A tryptophan on one of the target's helices is the landmark of this site, and the starting nanobody lays its CDR3 against it while CDR2 covers a neighbouring hydrophobic patch. The target is a DUF551 domain-containing protein from Pseudomonadota. Every structure and outcome here comes from computation, not from measurement.

Target sequence: MSEQAYRAAVDAAVARWRLDRRGEPLTCLAFDGALPGRCHENAAAYVTKHGGEVVRGFLVMHPDGWPEVWVMPHSVVRTETGLVDVTLPADQLRWLGFYPLLDAIDGFEKLAQRFTRESRPIAL

Starting nanobody: EVQLVESGGGLVQPGGSLTLSCAASGFDSSPGMMAWYRQAPGKKRELVAGIILGMFPAYADSVKGRFTISRDNAKNSVYLQMNSLRAEDTAVYYCAAQSADSPPSYDDLDYWGQGTLVTVSS

Computed backbone of the complex, before any changes:
């Protein structure tokens, strides 16, 4: 499977959840005091010190040759130059799609309850 | 050169437990995914469990709830905790890995270990 075909398959799977977004690129940004696994706290702390806006959404992973899609709730920071991730290292971000959830907080929390704090496979 | 070294195989009674280990070396960066496959005599090799980026575990239906995959990113090592073992779990277990530079795939991983035998017998 080509990289382009892989990314298209992830977008197609995400469309079934009515997120109405294509995957957005994330830039890795090192942040002193960031804690592993604490994406919301890290994003909030970054915004407090440096400005920007916390953006909530989902990370999505769909490995080729596997019938399930992983979905993980995630928080990043919108800056003037785009979306930055202050939690995950760059080599982990490359094959992850980030899909912002722009609906009301109730919509995000409902979807997040469907998915655990850890990644959760969903059958296609 | 990339090397995958399995350990921890052996003979165990039904209902017993066993832990397999696989250490990866020789990657320029950490592997993007690591997995365990198994092959019983006369059968095709099949995925048992895999983990992508240390974050996304996958399990074959036949082992869900009994096996747990985990990864130590600092050591580039993956572990398979096998509980409630059954006779049908008897196989050669192979560690496999793929570079982070490739799209994640459970089809035809690039690197394979030599295998470790697990025998579940009374």

Numbering runs sequentially along each chain, not by an antibody scheme. Each candidate is built on the best design so far and compared with it.

For binding to the target, Phe56→Pro in CDR2 plus Asp101→Glu in CDR3 is predicted to be inconsequential. Phe56 lies against target Met61, Trp70 and Leu96, while proline keeps only Trp70. Glu101 gives up the aspartate's salt bridge to target Arg94. Binder Met55 picks up target Met61 and Trp70, which may compensate. The starting design stays.

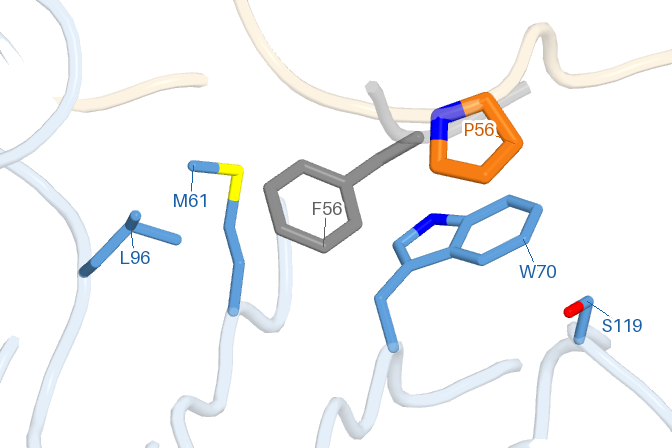
Phe56→Pro, with the old side chain gray, the new one orange, and target Met61, Trp70, Leu96 and Ser119 blue. These views use one predicted model apiece and draw its polar contacts as dashes; a bond that most other predictions lack is treated as absent in the text.

Put simply, Ala100→Leu with Ser105→Ile, both in CDR3, should make this binder stick less tightly. Ala100 makes a backbone hydrogen bond to target Trp95, and Ser105 rests against target Asp64. The candidate cannot be placed reliably on the target. Larger, greasier side chains may crowd the loop, but neither change can be blamed alone.

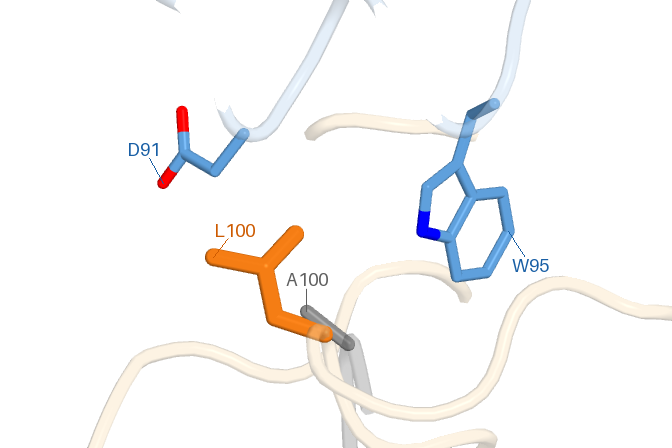
Ala100→Leu beside target Asp91 and Trp95.

Adding Pro104→Ile to CDR3 is expected to make binding much weaker. The proline nestles among target Tyr6, Met61, Pro63 and Trp95, and its backbone hydrogen-bonds to that of target Asp64. With isoleucine, no dependable pose emerges. Since isoleucine is also hydrophobic, the likely loss is proline's ring shape and its restraint on the backbone.

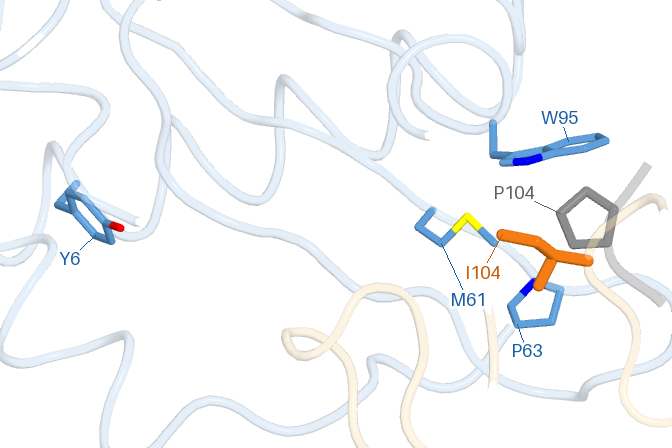
Pro104→Ile among target Tyr6, Met61, Pro63 and Trp95.

Introducing Asp107→Glu in CDR3 leaves predicted binding intact. The aspartate sits near target Asp64, a like charge, whereas the longer glutamate leans on target Gly65. That sounds like a relief, but it brings no clear gain and is not kept.

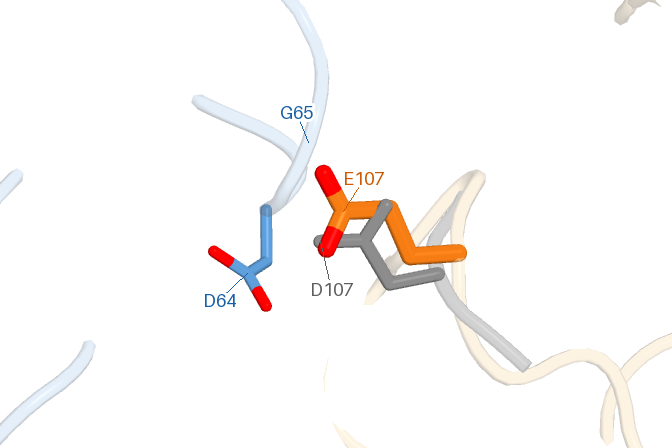
Asp107→Glu near target Asp64 and Gly65.

For modelled binding, Asp101→Trp is harmful. It removes the charge that pairs with target Arg94, and the complex becomes uncertain. Glu101 loses that salt bridge in a candidate that holds its ground, so I suspect the bulky indole more than the missing bridge.

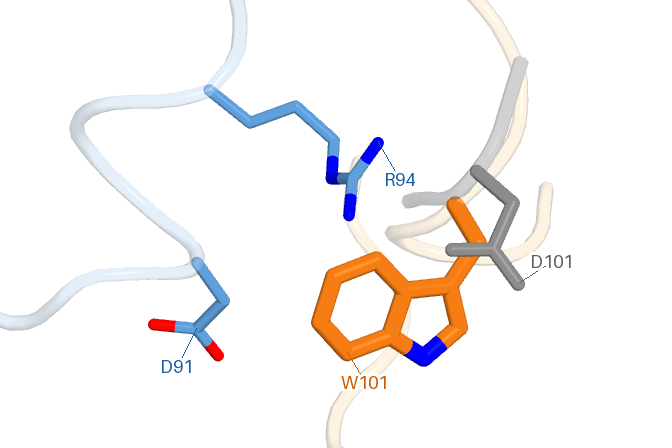
Asp101→Trp beside target Asp91 and Arg94.

With Pro104→Met and Ser105→Asn, the binder is predicted to stick less tightly. These replace both the ring tucked against target Met61, Pro63 and Trp95 and the serine touching target Asp64, and no trustworthy arrangement results. A flexible methionine probably cannot hold the loop as proline does, although the asparagine may contribute too.

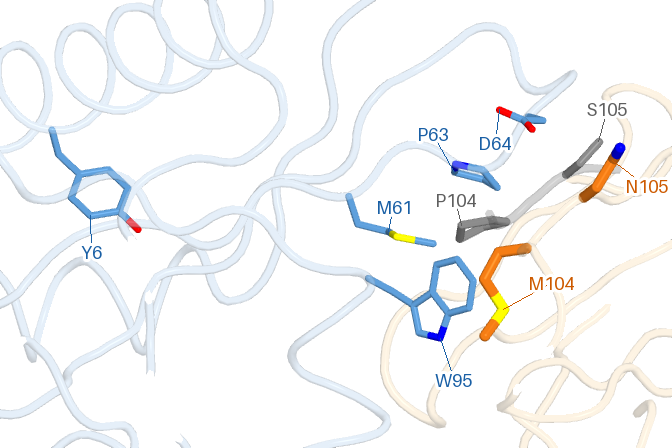
Pro104→Met and Ser105→Asn with target Tyr6, Met61, Pro63, Asp64 and Trp95.

Adding Pro103→Arg to CDR3 makes predicted binding tighter. Proline here only touches target Tyr6 and Trp95. Arginine keeps the Trp95 contact, forms a salt bridge with target Asp64 and hydrogen-bonds to the backbone of target His62. Its long stem and charged tip seem well suited to an aromatic surface beside an acidic loop. This becomes the best design so far.

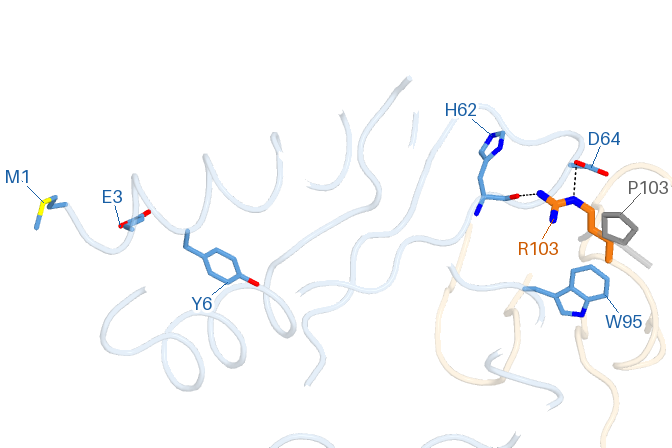
Pro103→Arg with target Tyr6, His62, Asp64 and Trp95.

Introducing Arg103→Tyr is expected to leave binding about where it is. Tyrosine keeps the hydrogen bond to target His62 and spreads its ring over target His62, Pro63, Asp64 and Trp95. The salt bridge goes, as does binder Ala100's hydrogen bond to Trp95. Broader packing plausibly offsets those losses, but Arg103 stays.

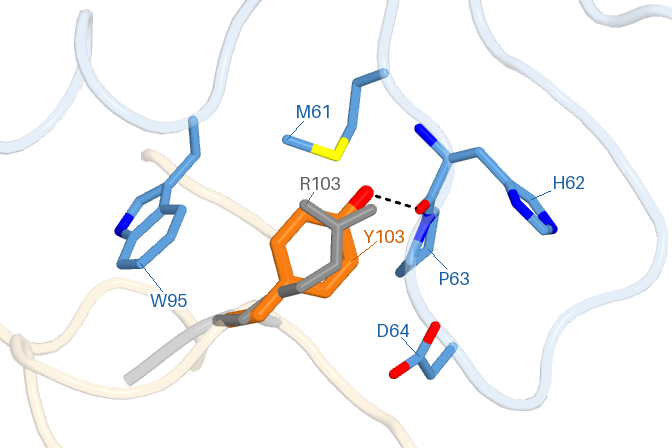
Arg103→Tyr with target His62, Pro63, Asp64 and Trp95.

For binding to the target, Pro57→Thr in CDR2 is computed to be harmful. Both residues merely graze target Trp70, so the contacts do not explain the drop. The change is not carried forward from this candidate.

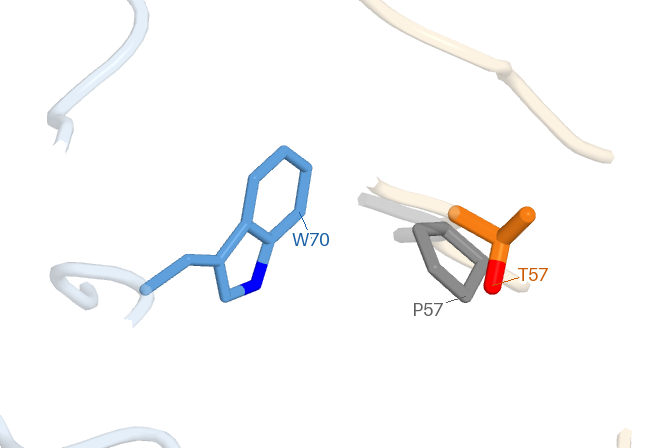
Pro57→Thr near target Trp70.

Tyr106→Pro in CDR3 should leave the binder sticking much as before in the modelled complex. Tyrosine lies on target Pro63 and Trp66 and shares a backbone hydrogen bond with target Asp64. Proline, which has no backbone NH, retains only the Trp66 contact, and binder Ala100 also loses its hydrogen bond. CDR2 may make up the difference, as Ile52 reaches target Trp70 and Leu53 gains target Met61 and a backbone hydrogen bond to target Gln92. Tyr106 stays.

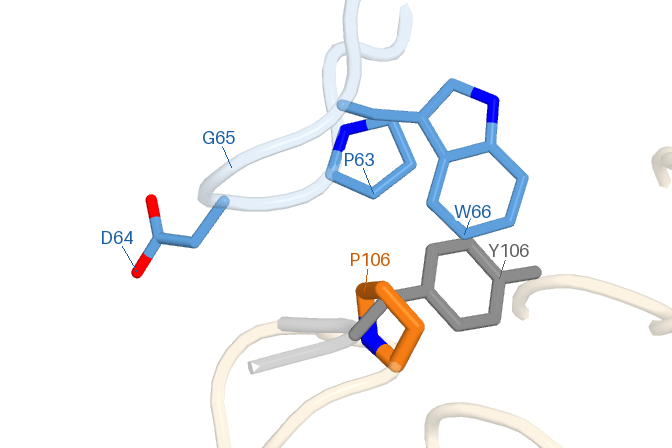
Tyr106→Pro along target Pro63, Asp64, Gly65 and Trp66.

Adding Phe56→Ile and Ala58→Trp to CDR2 is predicted to make binding far weaker. In the best design so far, Phe56 covers target Met61, Trp70, Met72 and Leu96, and Ala58 sits against target Trp66. The candidate finds no convincing fit. Because the earlier candidate with Pro56 holds up, crowding by tryptophan at 58 is my guess, but the changes are not separated.

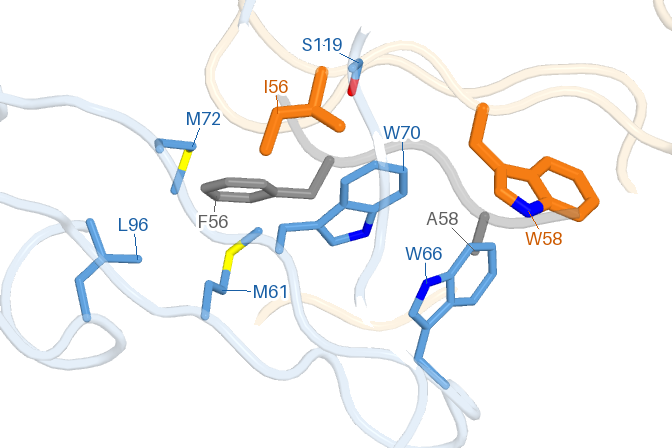
Phe56→Ile and Ala58→Trp with target Met61, Trp66, Trp70, Met72 and Leu96.

Introducing Pro104→Ala sharply lowers predicted binding. The ring that fits against target Met61, Pro63 and Trp95 shrinks to a methyl group, and the binder's placement becomes doubtful. Small and large replacements both fare badly, which points to proline's particular geometry more than its size.

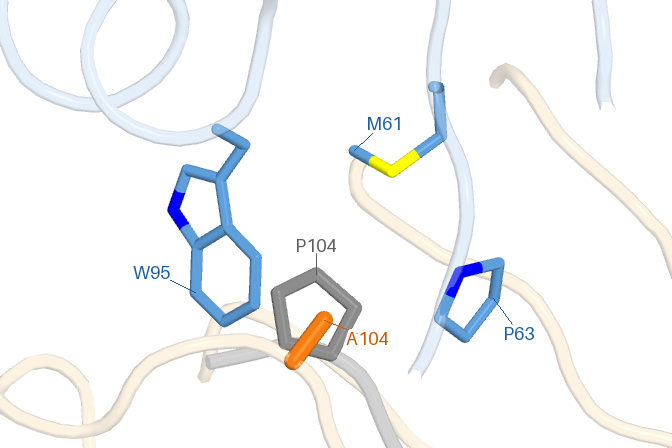
Pro104→Ala among target Met61, Pro63 and Trp95.

For predicted binding, Ile52→Val in CDR2 with Tyr106→Phe in CDR3 is beneficial. Valine still touches target Pro63, and phenylalanine keeps tyrosine's contacts with target Pro63 and Trp66 and the backbone bond to Asp64. The differences appear nearby. Binder Leu53 gains a backbone hydrogen bond to target Gln92 and contact with Trp95, binder Met55 reaches target Leu96, and binder Ala100 loses its hydrogen bond. Slightly trimmed side chains may let the loops settle better, though neither change earns the credit alone. Both are carried forward.

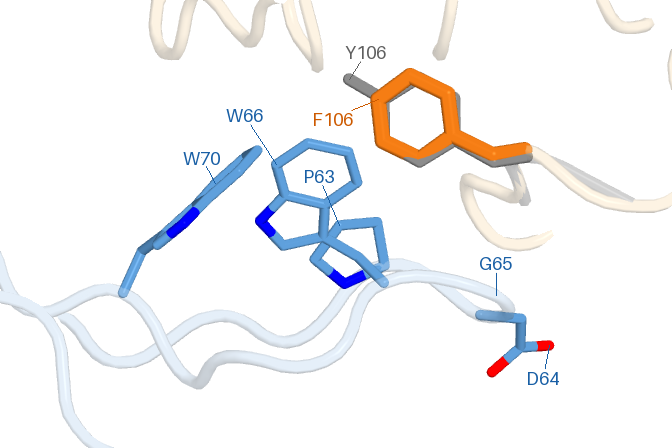
Tyr106→Phe with target Pro63, Asp64, Trp66 and Trp70.

Pro57→Thr, now made alongside Val52 and Phe106, is predicted to make the binder stick more tightly. Proline only brushes target Arg117, and threonine only brushes Arg117 and Trp70, so direct contacts again explain little. Binder Ala100 does regain its hydrogen bond to target Trp95. The same change hurts in the earlier background, so its effect may depend on how the surrounding loops sit. Thr57 joins the best design so far.

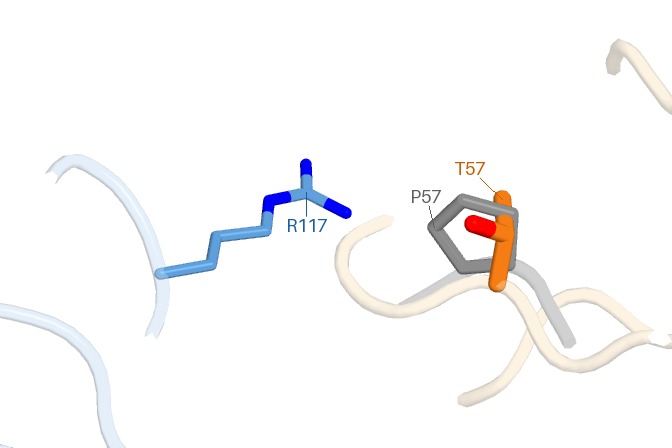
Pro57→Thr near target Arg117.

Adding Gln98→Asn at the base of CDR3 should make no difference to computed binding. Neither side chain has a lasting contact with the target. Binder Arg103 is no longer close to the like charge of target Arg21, but no clear benefit follows, and Gln98 stays.

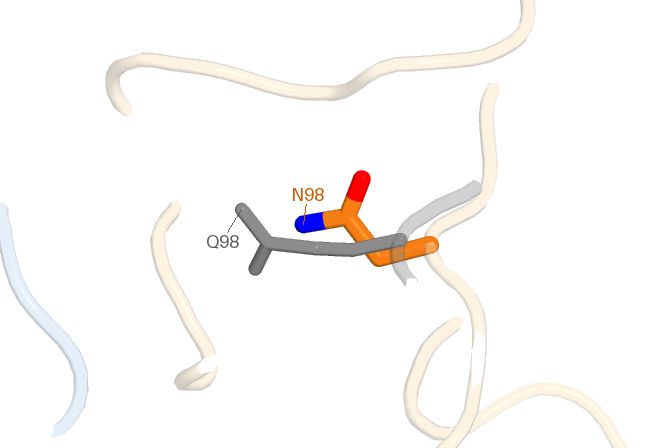
Gln98→Asn, with no target residue close enough to draw.

The overall best design carries Ile52→Val, Pro57→Thr, Pro103→Arg and Tyr106→Phe. It is predicted to bind far better than the start, although confidence in its modelled interface is only moderate.

Final sequence: EVQLVESGGGLVQPGGSLTLSCAASGFDSSPGMMAWYRQAPGKKRELVAGIVLGMFTAYADSVKGRFTISRDNAKNSVYLQMNSLRAEDTAVYYCAAQSADSRPSFDDLDYWGQGTLVTVSS

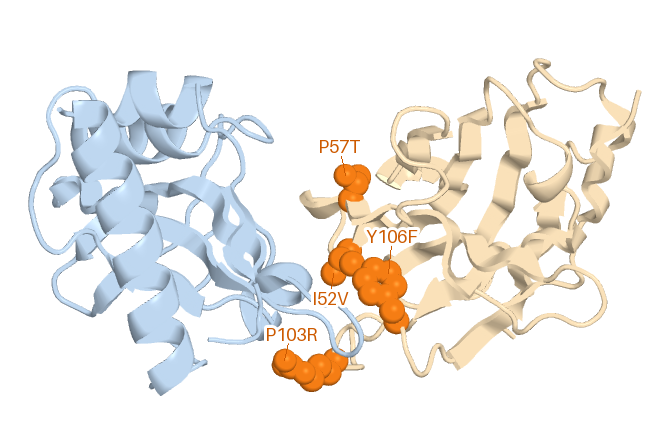
The final complex, with the target pale blue, the binder pale orange and the side chains that differ from the start as orange spheres.

What the predictions favor most clearly is proline at binder position 104, seated against target Met61, Pro63 and Trp95 with its backbone bonded to Asp64. At 103 they favor a side chain that both packs and hydrogen-bonds: arginine pairs with target Asp64, and tyrosine does about as well without the charge. Phenylalanine at 106 covers target Pro63, Trp66 and Trp70, though an aromatic ring there does not appear essential.

In CDR2, the favored design lays hydrophobic Val52, Leu53, Met55 and Phe56 across target Met61, Trp70, Met72 and Leu96, while Ala58 and framework Leu47 meet target Trp66. Threonine at 57 helps only in the background containing Val52 and Phe106.

The predictions argue against replacing binder Pro104 or putting tryptophan at 101. They also suggest caution with bulky side chains at 58, 100 and 105, although that evidence comes only from paired changes.